Researcher: A glutamate on one of the target's strands sits among an arginine and two leucines of the starting antibody. The target is a DUF6795 domain-containing protein from Bowmanella, possibly just one domain of it.

Target sequence: MGLFSKSMFTEVEGVVLLNGEPVEGAEVISSYDWSAKDEKKSKTVTTDKNGRFFFEEWKSQSILSLVFPMQPVISQKIIIRFKGEEYTAWRNIKNTYGTGDEVGKAPIRIECDLESEFKEQIEGGYYGICKIAD

Starting antibody Fv: VH: EVQLVQSGAEVKKPGESLKISCKGSGYSSSILRISWVRQMPGKGLEWMGFIRLSSGRTNYAPSFQGQVTISADKSISTAYLQWSSLKASDTAMYYCARLLRNEEVVLLDSWGQGTLVTVSS VL: DIQMTQSPSSLSASVGDRVTITCRASQSISYRLAWYQQKPGKAPKLLIYAASSLQSGVPSRFSGSGSGTDFTLTISSLQPEDFATYYCQQNKGNQFTFGQGTKVEIK

Backbone model:
């Protein structure tokens, strides 16, 4: 019998660009912080020759959550590091446990041009430099 | 460690053109954006604008838009500040600085030594 | 355009004094503020970014605080090398504005 699984961060497919050109070798750090459970995880990947990166879905399980309801307040962050700079690709608070709930689909597909401004991404309801891609 | 080396001091007459340079160097470093800052004699710092070396795109402070030209040659990590016709009021120290992004904020973390431009009849 | 007003324009202090310099933005800039030190004839030097984060290599006697519109730079115990002009700078959006500067002189 398994534990009840909750989505902390839906699967992400992304690309890092500099003025429209793929950036190979950029570090990309995905993380979440589920404060109600004091649970934090992070993973670092490196962009490939086409500037692409991928994070599998983060899931969490807790037997205690079956007994004591835990509020879904999950801080999500993706940071891109390149040439001594840090860029916020994604900053969001996930208030649900469902896969794909962040932007209404899975995987989350984002395009991150390092020349882009940090701002609220209205289409996706998160902050960062990355746009939703189809 | 990033270092920015600027071209030497200039003495000019009104109406002359001028192009000064800011060259980035440093071990293993790459510079993505360079900002220019003016300091008139006895006055404070004035941000003029910055350039993205990868695209050549610029952002100017409103008071400097159309008054100067910021350009770059990314192949040699160099930014330029240029006047088509100098005025006596352009007499100032001109600094370049690396515009570094740290998450949601930007900062001028490495500065050139300055280029003194003197414009007098 | 966002205006940055520093206070005071100048001050006199002795070695060992606690020095406080303020900076006010004409509209909220959140925490997007930096502090710079400039000595005569020298390029400015970054001290504090993101309102309160200390730049690498800067002595811990320097600290920054504030958010929104009101910001403070504090030197807890003034040293001989700290006599300089200090500038705040907002960096909201792609527009950057310096305050007019605060000159810290020996008393």
């Amino acid at each position: 019998m398994g534990l009840f699984s909750k989505s902390m961060f839906t699967e992400v497919e992304g690309v890092v660009l500099l003025n429209g050109e793929p950036v190979e070798g950029a570090e990309v750090i995905s993380s979440y912080d589920w404060s109600a459970k004091d649970e934090k995880k992070s993973k670092t990947v490196t962009t490939d020759k086409n500037g692409r990166f991928f994070f599998e879905e983060w899931k969490s399980q807790s037997i205690l959550s079956l007994v004591f309801p835990m509020q879904p307040v999950i801080s999500q962050k993706i940071i891109i590091r390149f040439k001594g700079e840090e860029y916020t690709a994604w900053r969001n608070i996930k208030n649900t446990y469902g896969t794909g709930d962040e932007v209404g689909k899975a995987p989350i597909r984002i395009e991150c041009d390092l020349e882009s401004e940090f701002k609220e991404q209205i289409e996706g309801g998160y902050y960062g430099i990355c746009k939703i891609a189809d | 460690e990033v270092q920015l080396v600027q071209s030497g001091a200039e003495v000019k007459k009104p109406g002359e053109s001028l192009k000064i340079s800011c060259k980035g160097s440093g071990y293993s470093s790459s510079i993505l954006r360079i900002s220019w800052v003016r300091q008139m004699p006895g006055k404070g710092l004035e941000w003029m604008g910055f350039i993205r070396l990868s695209s050549g795109r610029t952002n100017y402070a409103p008071s400097f838009q159309g008054q100067v030209t910021i350009s770059a040659d990314k192949s040699i990590s160099t930014a330029y500040l240029q006047w088509s016709s100098l005025k006596a009021s352009d007499t100032a120290m001109y600094y370049c600085a690396r515009l570094l992004r740290n998450e949601e904020v930007v900062l001028l973390d490495s500065w050139g030594q300055g280029t003194l431009v003197t414009v007098s009849s | 355009d966002i205006q940055m007003t520093q206070s005071p324009s100048s001050l006199s202090a002795s070695v060992g004094d606690r020095v406080t310099i303020t900076c006010r933005a004409s509209q909220s800039i959140s925490y997007r503020l930096a502090w710079y030190q400039q000595k005569p004839g020298k390029a400015p030097k970054l001290l504090i970014y993101a309102a309160s984060s200390l730049q690498s290599g800067v002595p811990s006697r320097f600290s920054g605080s504030g958010s929104g519109t009101d910001f403070t730079l504090t030197i807890s115990s003034l040293q001989p090398e700290d006599f300089a002009t200090y500038y705040c700078q907002q960096n909201k959006g792609n527009q950057f504005t310096f305050g007019q500067g605060t000159k810290v002189e020996i008393k």

What surrounds that glutamate?

Modeller: It is Glu85, in a site that mixes charged residues, such as Glu86, Arg91 and Glu115, with the hydrophobic Leu18, Ile79 and Phe118. All structures and binding effects here come from computation, and none is measured. H: and L: mark the antibody's heavy and light chains, each numbered sequentially, and unprefixed residues are the target's. The parent is the best design so far.

Researcher: What happens with H: serine 30 to threonine together with H: glutamate 104 to valine?

Modeller: The variant is predicted to weaken binding. In the parent, H:Ser30 in CDR-H1 rests against Lys83, while H:Glu104 in CDR-H3 forms a salt bridge with Arg91 and lies against Phe118. The variant has no reliable placement on the target. Valine cannot pair with Arg91, a plausible cost, but the two substitutions cannot be separated.

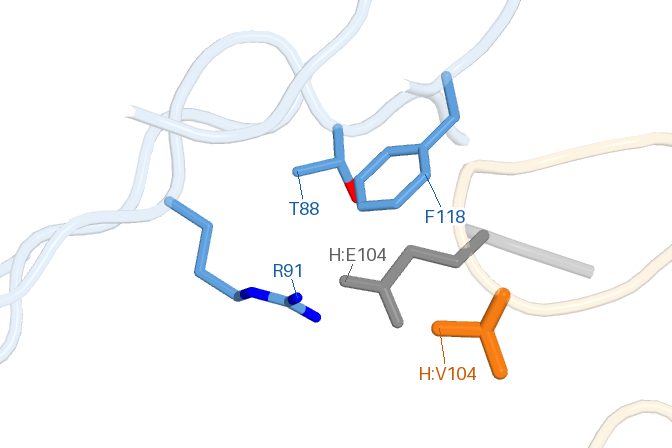
H: glutamate 104 to valine is overlaid on the parent's pose near Thr88, Arg91 and Phe118, with the old side chain gray, the new one orange and the target blue. In every panel, a dashed line is a polar contact in that particular model; a bond that most other predictions lack is treated as absent in the text.

Researcher: And H: arginine 52 to tyrosine, in CDR-H2?

Modeller: This is expected to be a stronger binder, and it becomes the parent. The arginine lies against Glu115 without forming a salt bridge. Tyrosine keeps that packing and adds a hydrogen bond to the Glu115 backbone. H:Arg57 also gains a bond to that backbone, while H:Ser54 loses its bond to Glu115. A rigid ring with a polar tip seems to suit this spot.

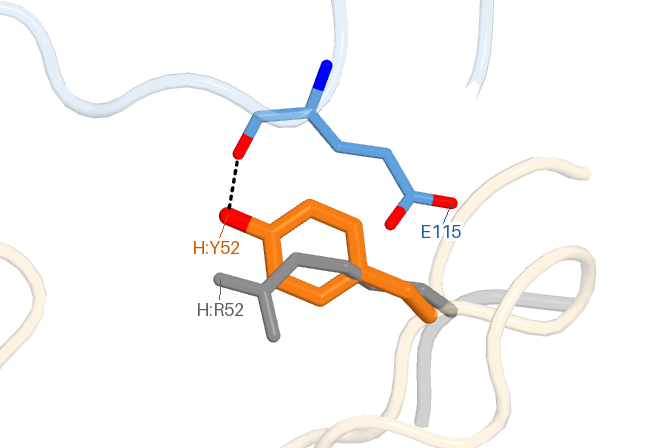
H: arginine 52 to tyrosine is shown beside Glu115.

Researcher: In the same loop, what about H: arginine 57 to histidine?

Modeller: It scores far below the parent. H:Arg57 hydrogen-bonds to the Glu115 backbone, and with histidine the complex cannot be modelled with confidence. Being shorter and mostly uncharged, histidine probably offers neither the reach nor the attraction of arginine.

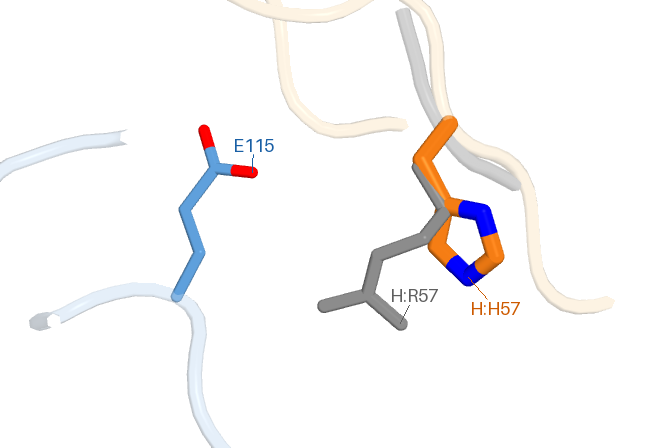
H: arginine 57 to histidine is overlaid on the parent's pose near Glu115.

Researcher: How does H: leucine 100 to tyrosine fare, in CDR-H3?

Modeller: It is predicted to impair binding severely. The leucine presses against Glu85, whereas the tyrosine variant yields no dependable pose to inspect. One possibility is that its hydroxyl lands where it has no room or no partner.

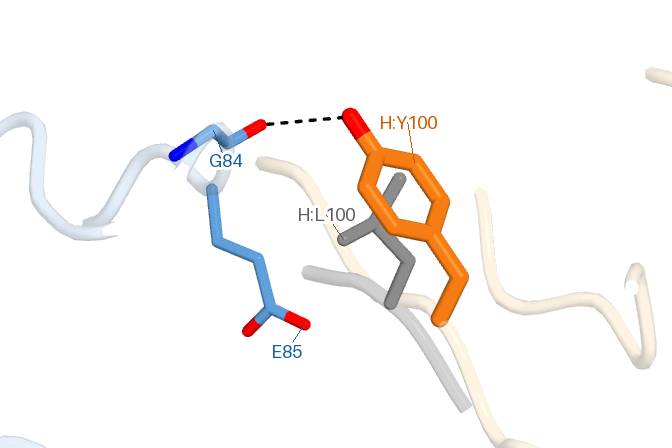
H: leucine 100 to tyrosine is shown with Gly84 and Glu85.

Researcher: What about H: serine 30 to arginine with H: arginine 33 to leucine, both in CDR-H1?

Modeller: That variant is expected to be a much weaker binder. In the parent, H:Ser30 only grazes Lys83 and H:Arg33 forms a salt bridge with Glu85. The variant's pose is uncertain. Leucine removes the charge partner of Glu85, and the new arginine may repel Lys83, so either could be responsible.

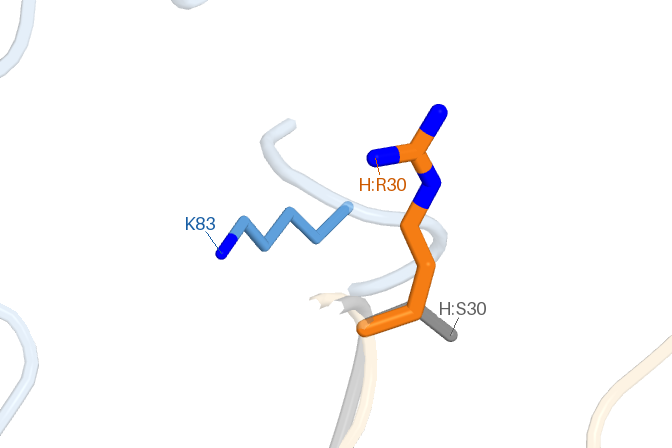
H: serine 30 to arginine is overlaid on the parent's pose near Lys83.

Researcher: What does H: glutamate 103 to leucine do in CDR-H3?

Modeller: It is predicted to strengthen binding and is carried forward. The glutamate has a salt bridge with Lys77, but also sits close to the like charge of Glu86. Leucine gives up both, keeping the packing on Ile79 and Glu86 and the backbone-to-backbone hydrogen bond with Glu86. Relief from repulsion, plus a nonpolar neighbour for Ile79, apparently outweighs the lost bridge.

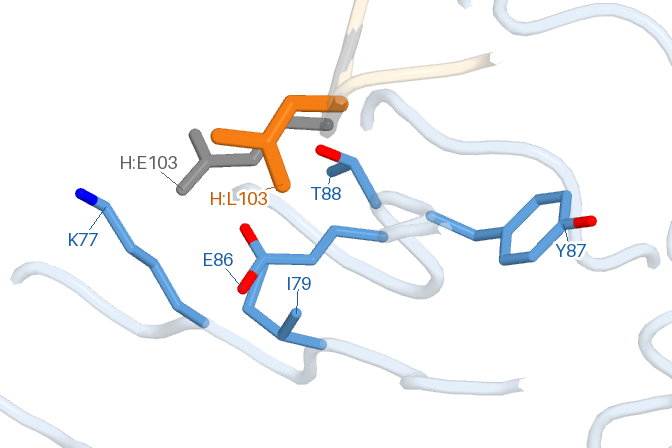
H: glutamate 103 to leucine is shown among Lys77, Ile79, Glu86, Tyr87 and Thr88.

Researcher: What about H: tyrosine 52 to asparagine?

Modeller: The variant scores below the parent. Tyrosine lies against Glu115, whereas asparagine hydrogen-bonds to it and touches Leu18. The neighbours rearrange: H:Arg33 gains a salt bridge with Glu115 and H:Ser55 a bond to Asn19, but H:Ser55 and H:Arg57 lose hydrogen bonds to Glu115, and H:Ser54 leaves Leu18. The ring may help hold the loop in a better arrangement.

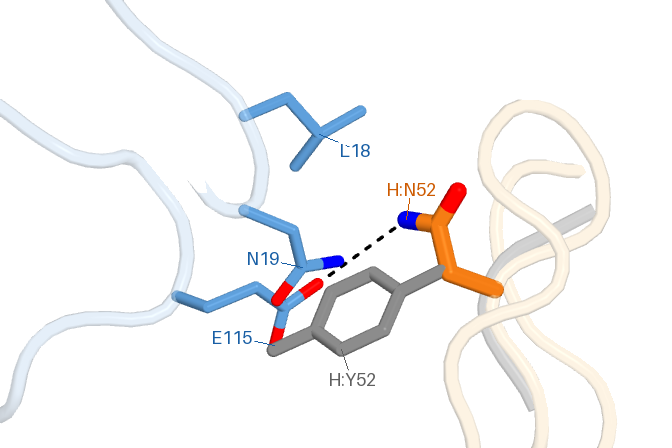
H: tyrosine 52 to asparagine is shown near Leu18, Asn19 and Glu115, with the parent overlaid on the variant's pose.

Researcher: And H: leucine 32 to glutamine, in CDR-H1?

Modeller: It scores about level with the parent, so leucine stays. Leucine brushes Leu18, Lys83, Glu85 and Tyr87, while glutamine hydrogen-bonds to Glu85 and Tyr87. Elsewhere, H:Ser29 meets Lys83, H:Ser54 bonds to Glu115 and H:Glu104 touches Thr88. The new bonds may only repay the cost of taking polar groups out of water.

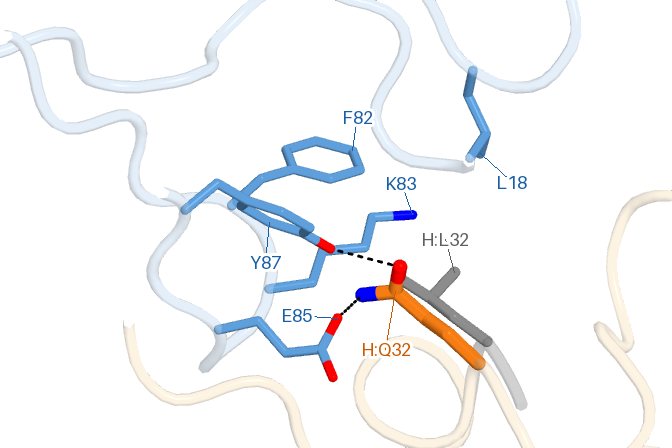
H: leucine 32 to glutamine is shown among Leu18, Phe82, Lys83, Glu85 and Tyr87.

Researcher: How about H: leucine 100 to phenylalanine?

Modeller: Phenylalanine is predicted to improve binding, and this variant is the new parent. Leucine contacts Glu85, and the ring extends that contact to Gly84. Glycine has no side chain, so a flat ring can lie close to its backbone. The result also suggests that tyrosine's trouble at this position comes from its hydroxyl, the only difference between the two.

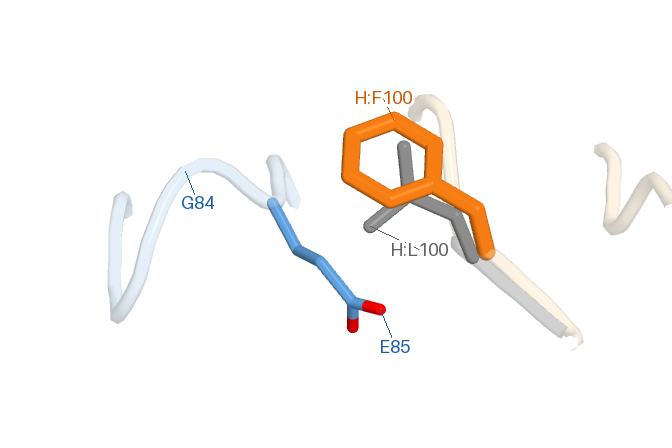
H: leucine 100 to phenylalanine is shown with Gly84 and Glu85.

Researcher: What comes of H: asparagine 102 to arginine with L: asparagine 94 to leucine?

Modeller: The pair is predicted to weaken binding. Either residue at H:102 makes only glancing contact with Glu86. In CDR-L3, L:Asn94 hydrogen-bonds to Glu117, and leucine merely rests against it. H:Arg101 also loses its backbone pairing with Glu86, though H:Ser54 gains a bond to Glu115. The lost bonds could explain the result, but neither substitution can be singled out.

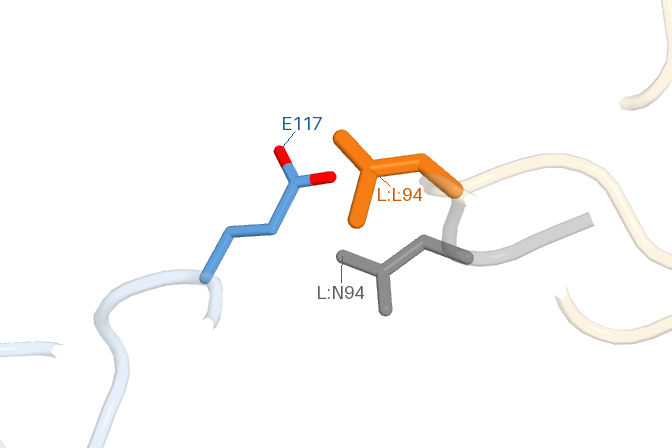
L: asparagine 94 to leucine is shown beside Glu117.

Researcher: And H: arginine 101 to tyrosine, in CDR-H3?

Modeller: This is expected to be a weaker binder. Tyrosine preserves the packing on Glu85 and Tyr87 and the backbone pairing with Glu86, but loses a backbone hydrogen bond to Glu85. It also removes a positive charge from an acidic neighbourhood, which may add to the cost.

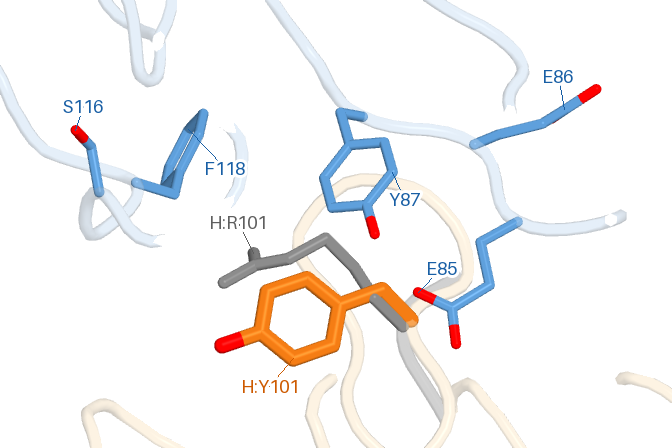
H: arginine 101 to tyrosine is shown among Glu85, Glu86, Tyr87, Ser116 and Phe118.

Researcher: What about H: serine 54 to valine with L: arginine 32 to tyrosine?

Modeller: The variant scores above the parent, and both substitutions are kept. In CDR-H2, valine touches Leu18 as serine does, but with a nonpolar side chain. In CDR-L1, the arginine hardly reaches Phe118, while tyrosine packs against it. Each gives a hydrophobic target residue a better-matched neighbour, though their separate contributions are unknown.

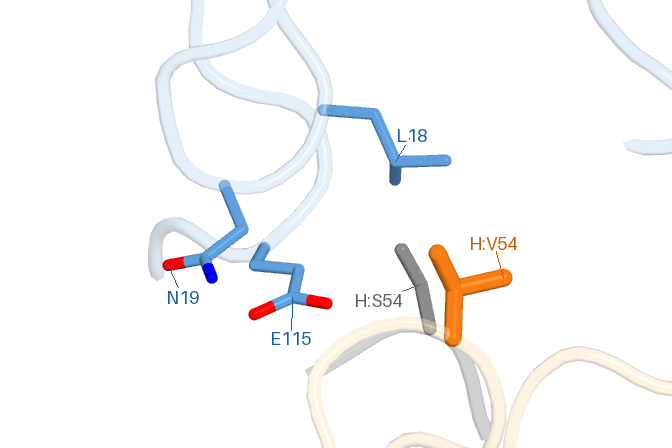
H: serine 54 to valine is shown near Leu18, Asn19 and Glu115.

Researcher: What does H: arginine 101 to methionine do?

Modeller: It is predicted to weaken binding greatly. The arginine has its backbone hydrogen bond to Glu85 and lies along Tyr87, and with methionine no trustworthy pose emerges. Methionine is also long and flexible, so this result and the tyrosine one both point to arginine's charged, hydrogen-bonding tip.

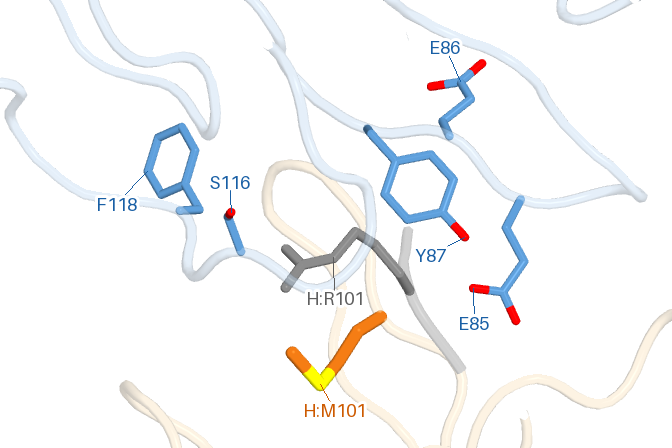
H: arginine 101 to methionine is shown among Glu85, Glu86, Tyr87, Ser116 and Phe118.

Researcher: And H: glutamate 104 to glutamine with L: glycine 93 to arginine?

Modeller: Together they are predicted to impair binding. Glutamine keeps the hydrogen bond to Thr88 and the contact with Phe118, but loses the packing on Thr88 and the salt bridge with Arg91. In CDR-L3, the glycine skims Glu117, and arginine finds no lasting contact. The missing bridge is a likely cause, although replacing a flexible glycine could also matter.

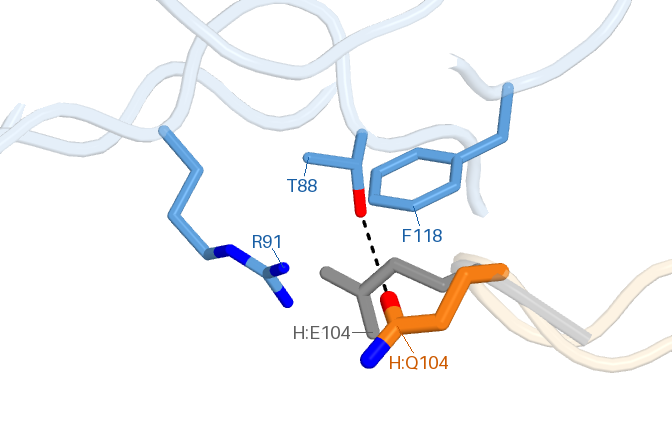
H: glutamate 104 to glutamine is shown with Thr88, Arg91 and Phe118.

Researcher: How does L: lysine 92 to leucine fare, in CDR-L3?

Modeller: It scores below the parent. Neither residue contacts the target consistently, and the only gain is H:Ser30 touching Lys83. The contacts do not explain this outcome.

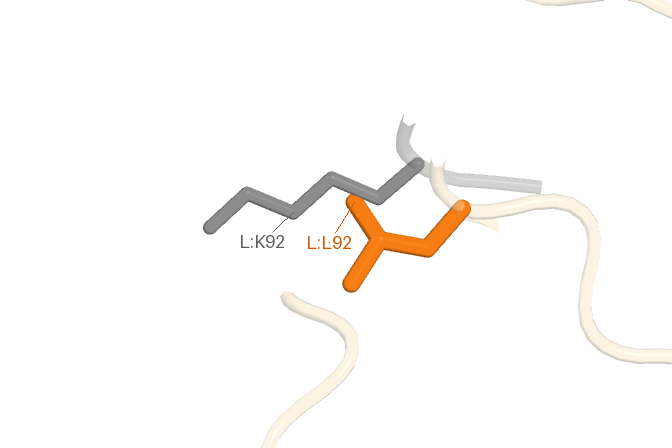
L: lysine 92 to leucine is shown, with no target residue near enough to draw.

Researcher: What about H: serine 29 to glycine, in CDR-H1?

Modeller: Predicted binding is essentially unchanged, and serine stays. It has a backbone hydrogen bond to Lys83, which glycine only brushes, so that bond seems to contribute little.

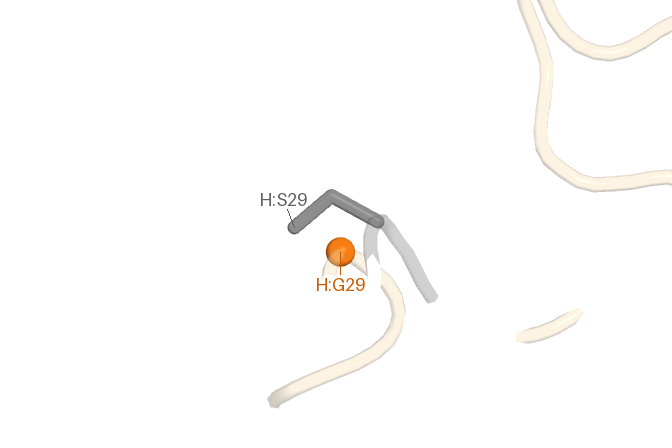
H: serine 29 to glycine is shown, with no target residue near enough to draw.

Researcher: Which design is best overall?

Modeller: The one carrying H:Tyr52, H:Val54, H:Phe100, H:Leu103 and L:Tyr32. It is expected to be a much stronger binder than the starting antibody, and its interface is modelled with confidence.

Final sequences: VH: EVQLVQSGAEVKKPGESLKISCKGSGYSSSILRISWVRQMPGKGLEWMGFIYLVSGRTNYAPSFQGQVTISADKSISTAYLQWSSLKASDTAMYYCARLFRNLEVVLLDSWGQGTLVTVSS VL: DIQMTQSPSSLSASVGDRVTITCRASQSISYYLAWYQQKPGKAPKLLIYAASSLQSGVPSRFSGSGSGTDFTLTISSLQPEDFATYYCQQNKGNQFTFGQGTKVEIK

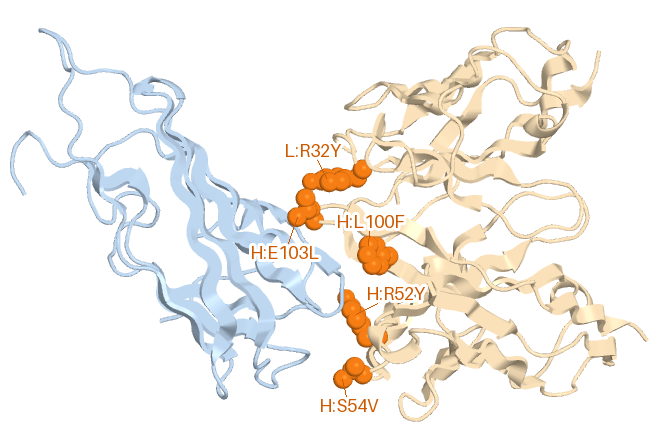
The whole final complex is shown with the target pale blue, the antibody pale orange and the side chains that differ from the start as orange spheres.

Researcher: So what does this target want from a binder?

Modeller: The predictions favor CDR-H3 lying along the Glu85 to Thr88 strand, with CDR-H2 holding Glu115. They favor arginine at H:101 by Glu85 and at H:57 by Glu115, a nonpolar ring at H:100 over Gly84, leucine at H:103 by Ile79, and tyrosine at H:52 against Glu115.

Paired substitutions give less certain support to H:Arg33 for Glu85, H:Glu104 for Arg91 and L:Asn94 for Glu117, and to covering Leu18 and Phe118 with H:Val54 and L:Tyr32. H:29 and H:32 tolerate the substitutions tried.

The predictions argue against a hydroxyl on the H:100 ring, an acid at H:103 beside Glu86, asparagine at H:52, and uncharged replacements for the arginines facing the target's glutamates at H:57 and H:101. They also favor keeping L:Lys92, even though it has no stable contact with the target.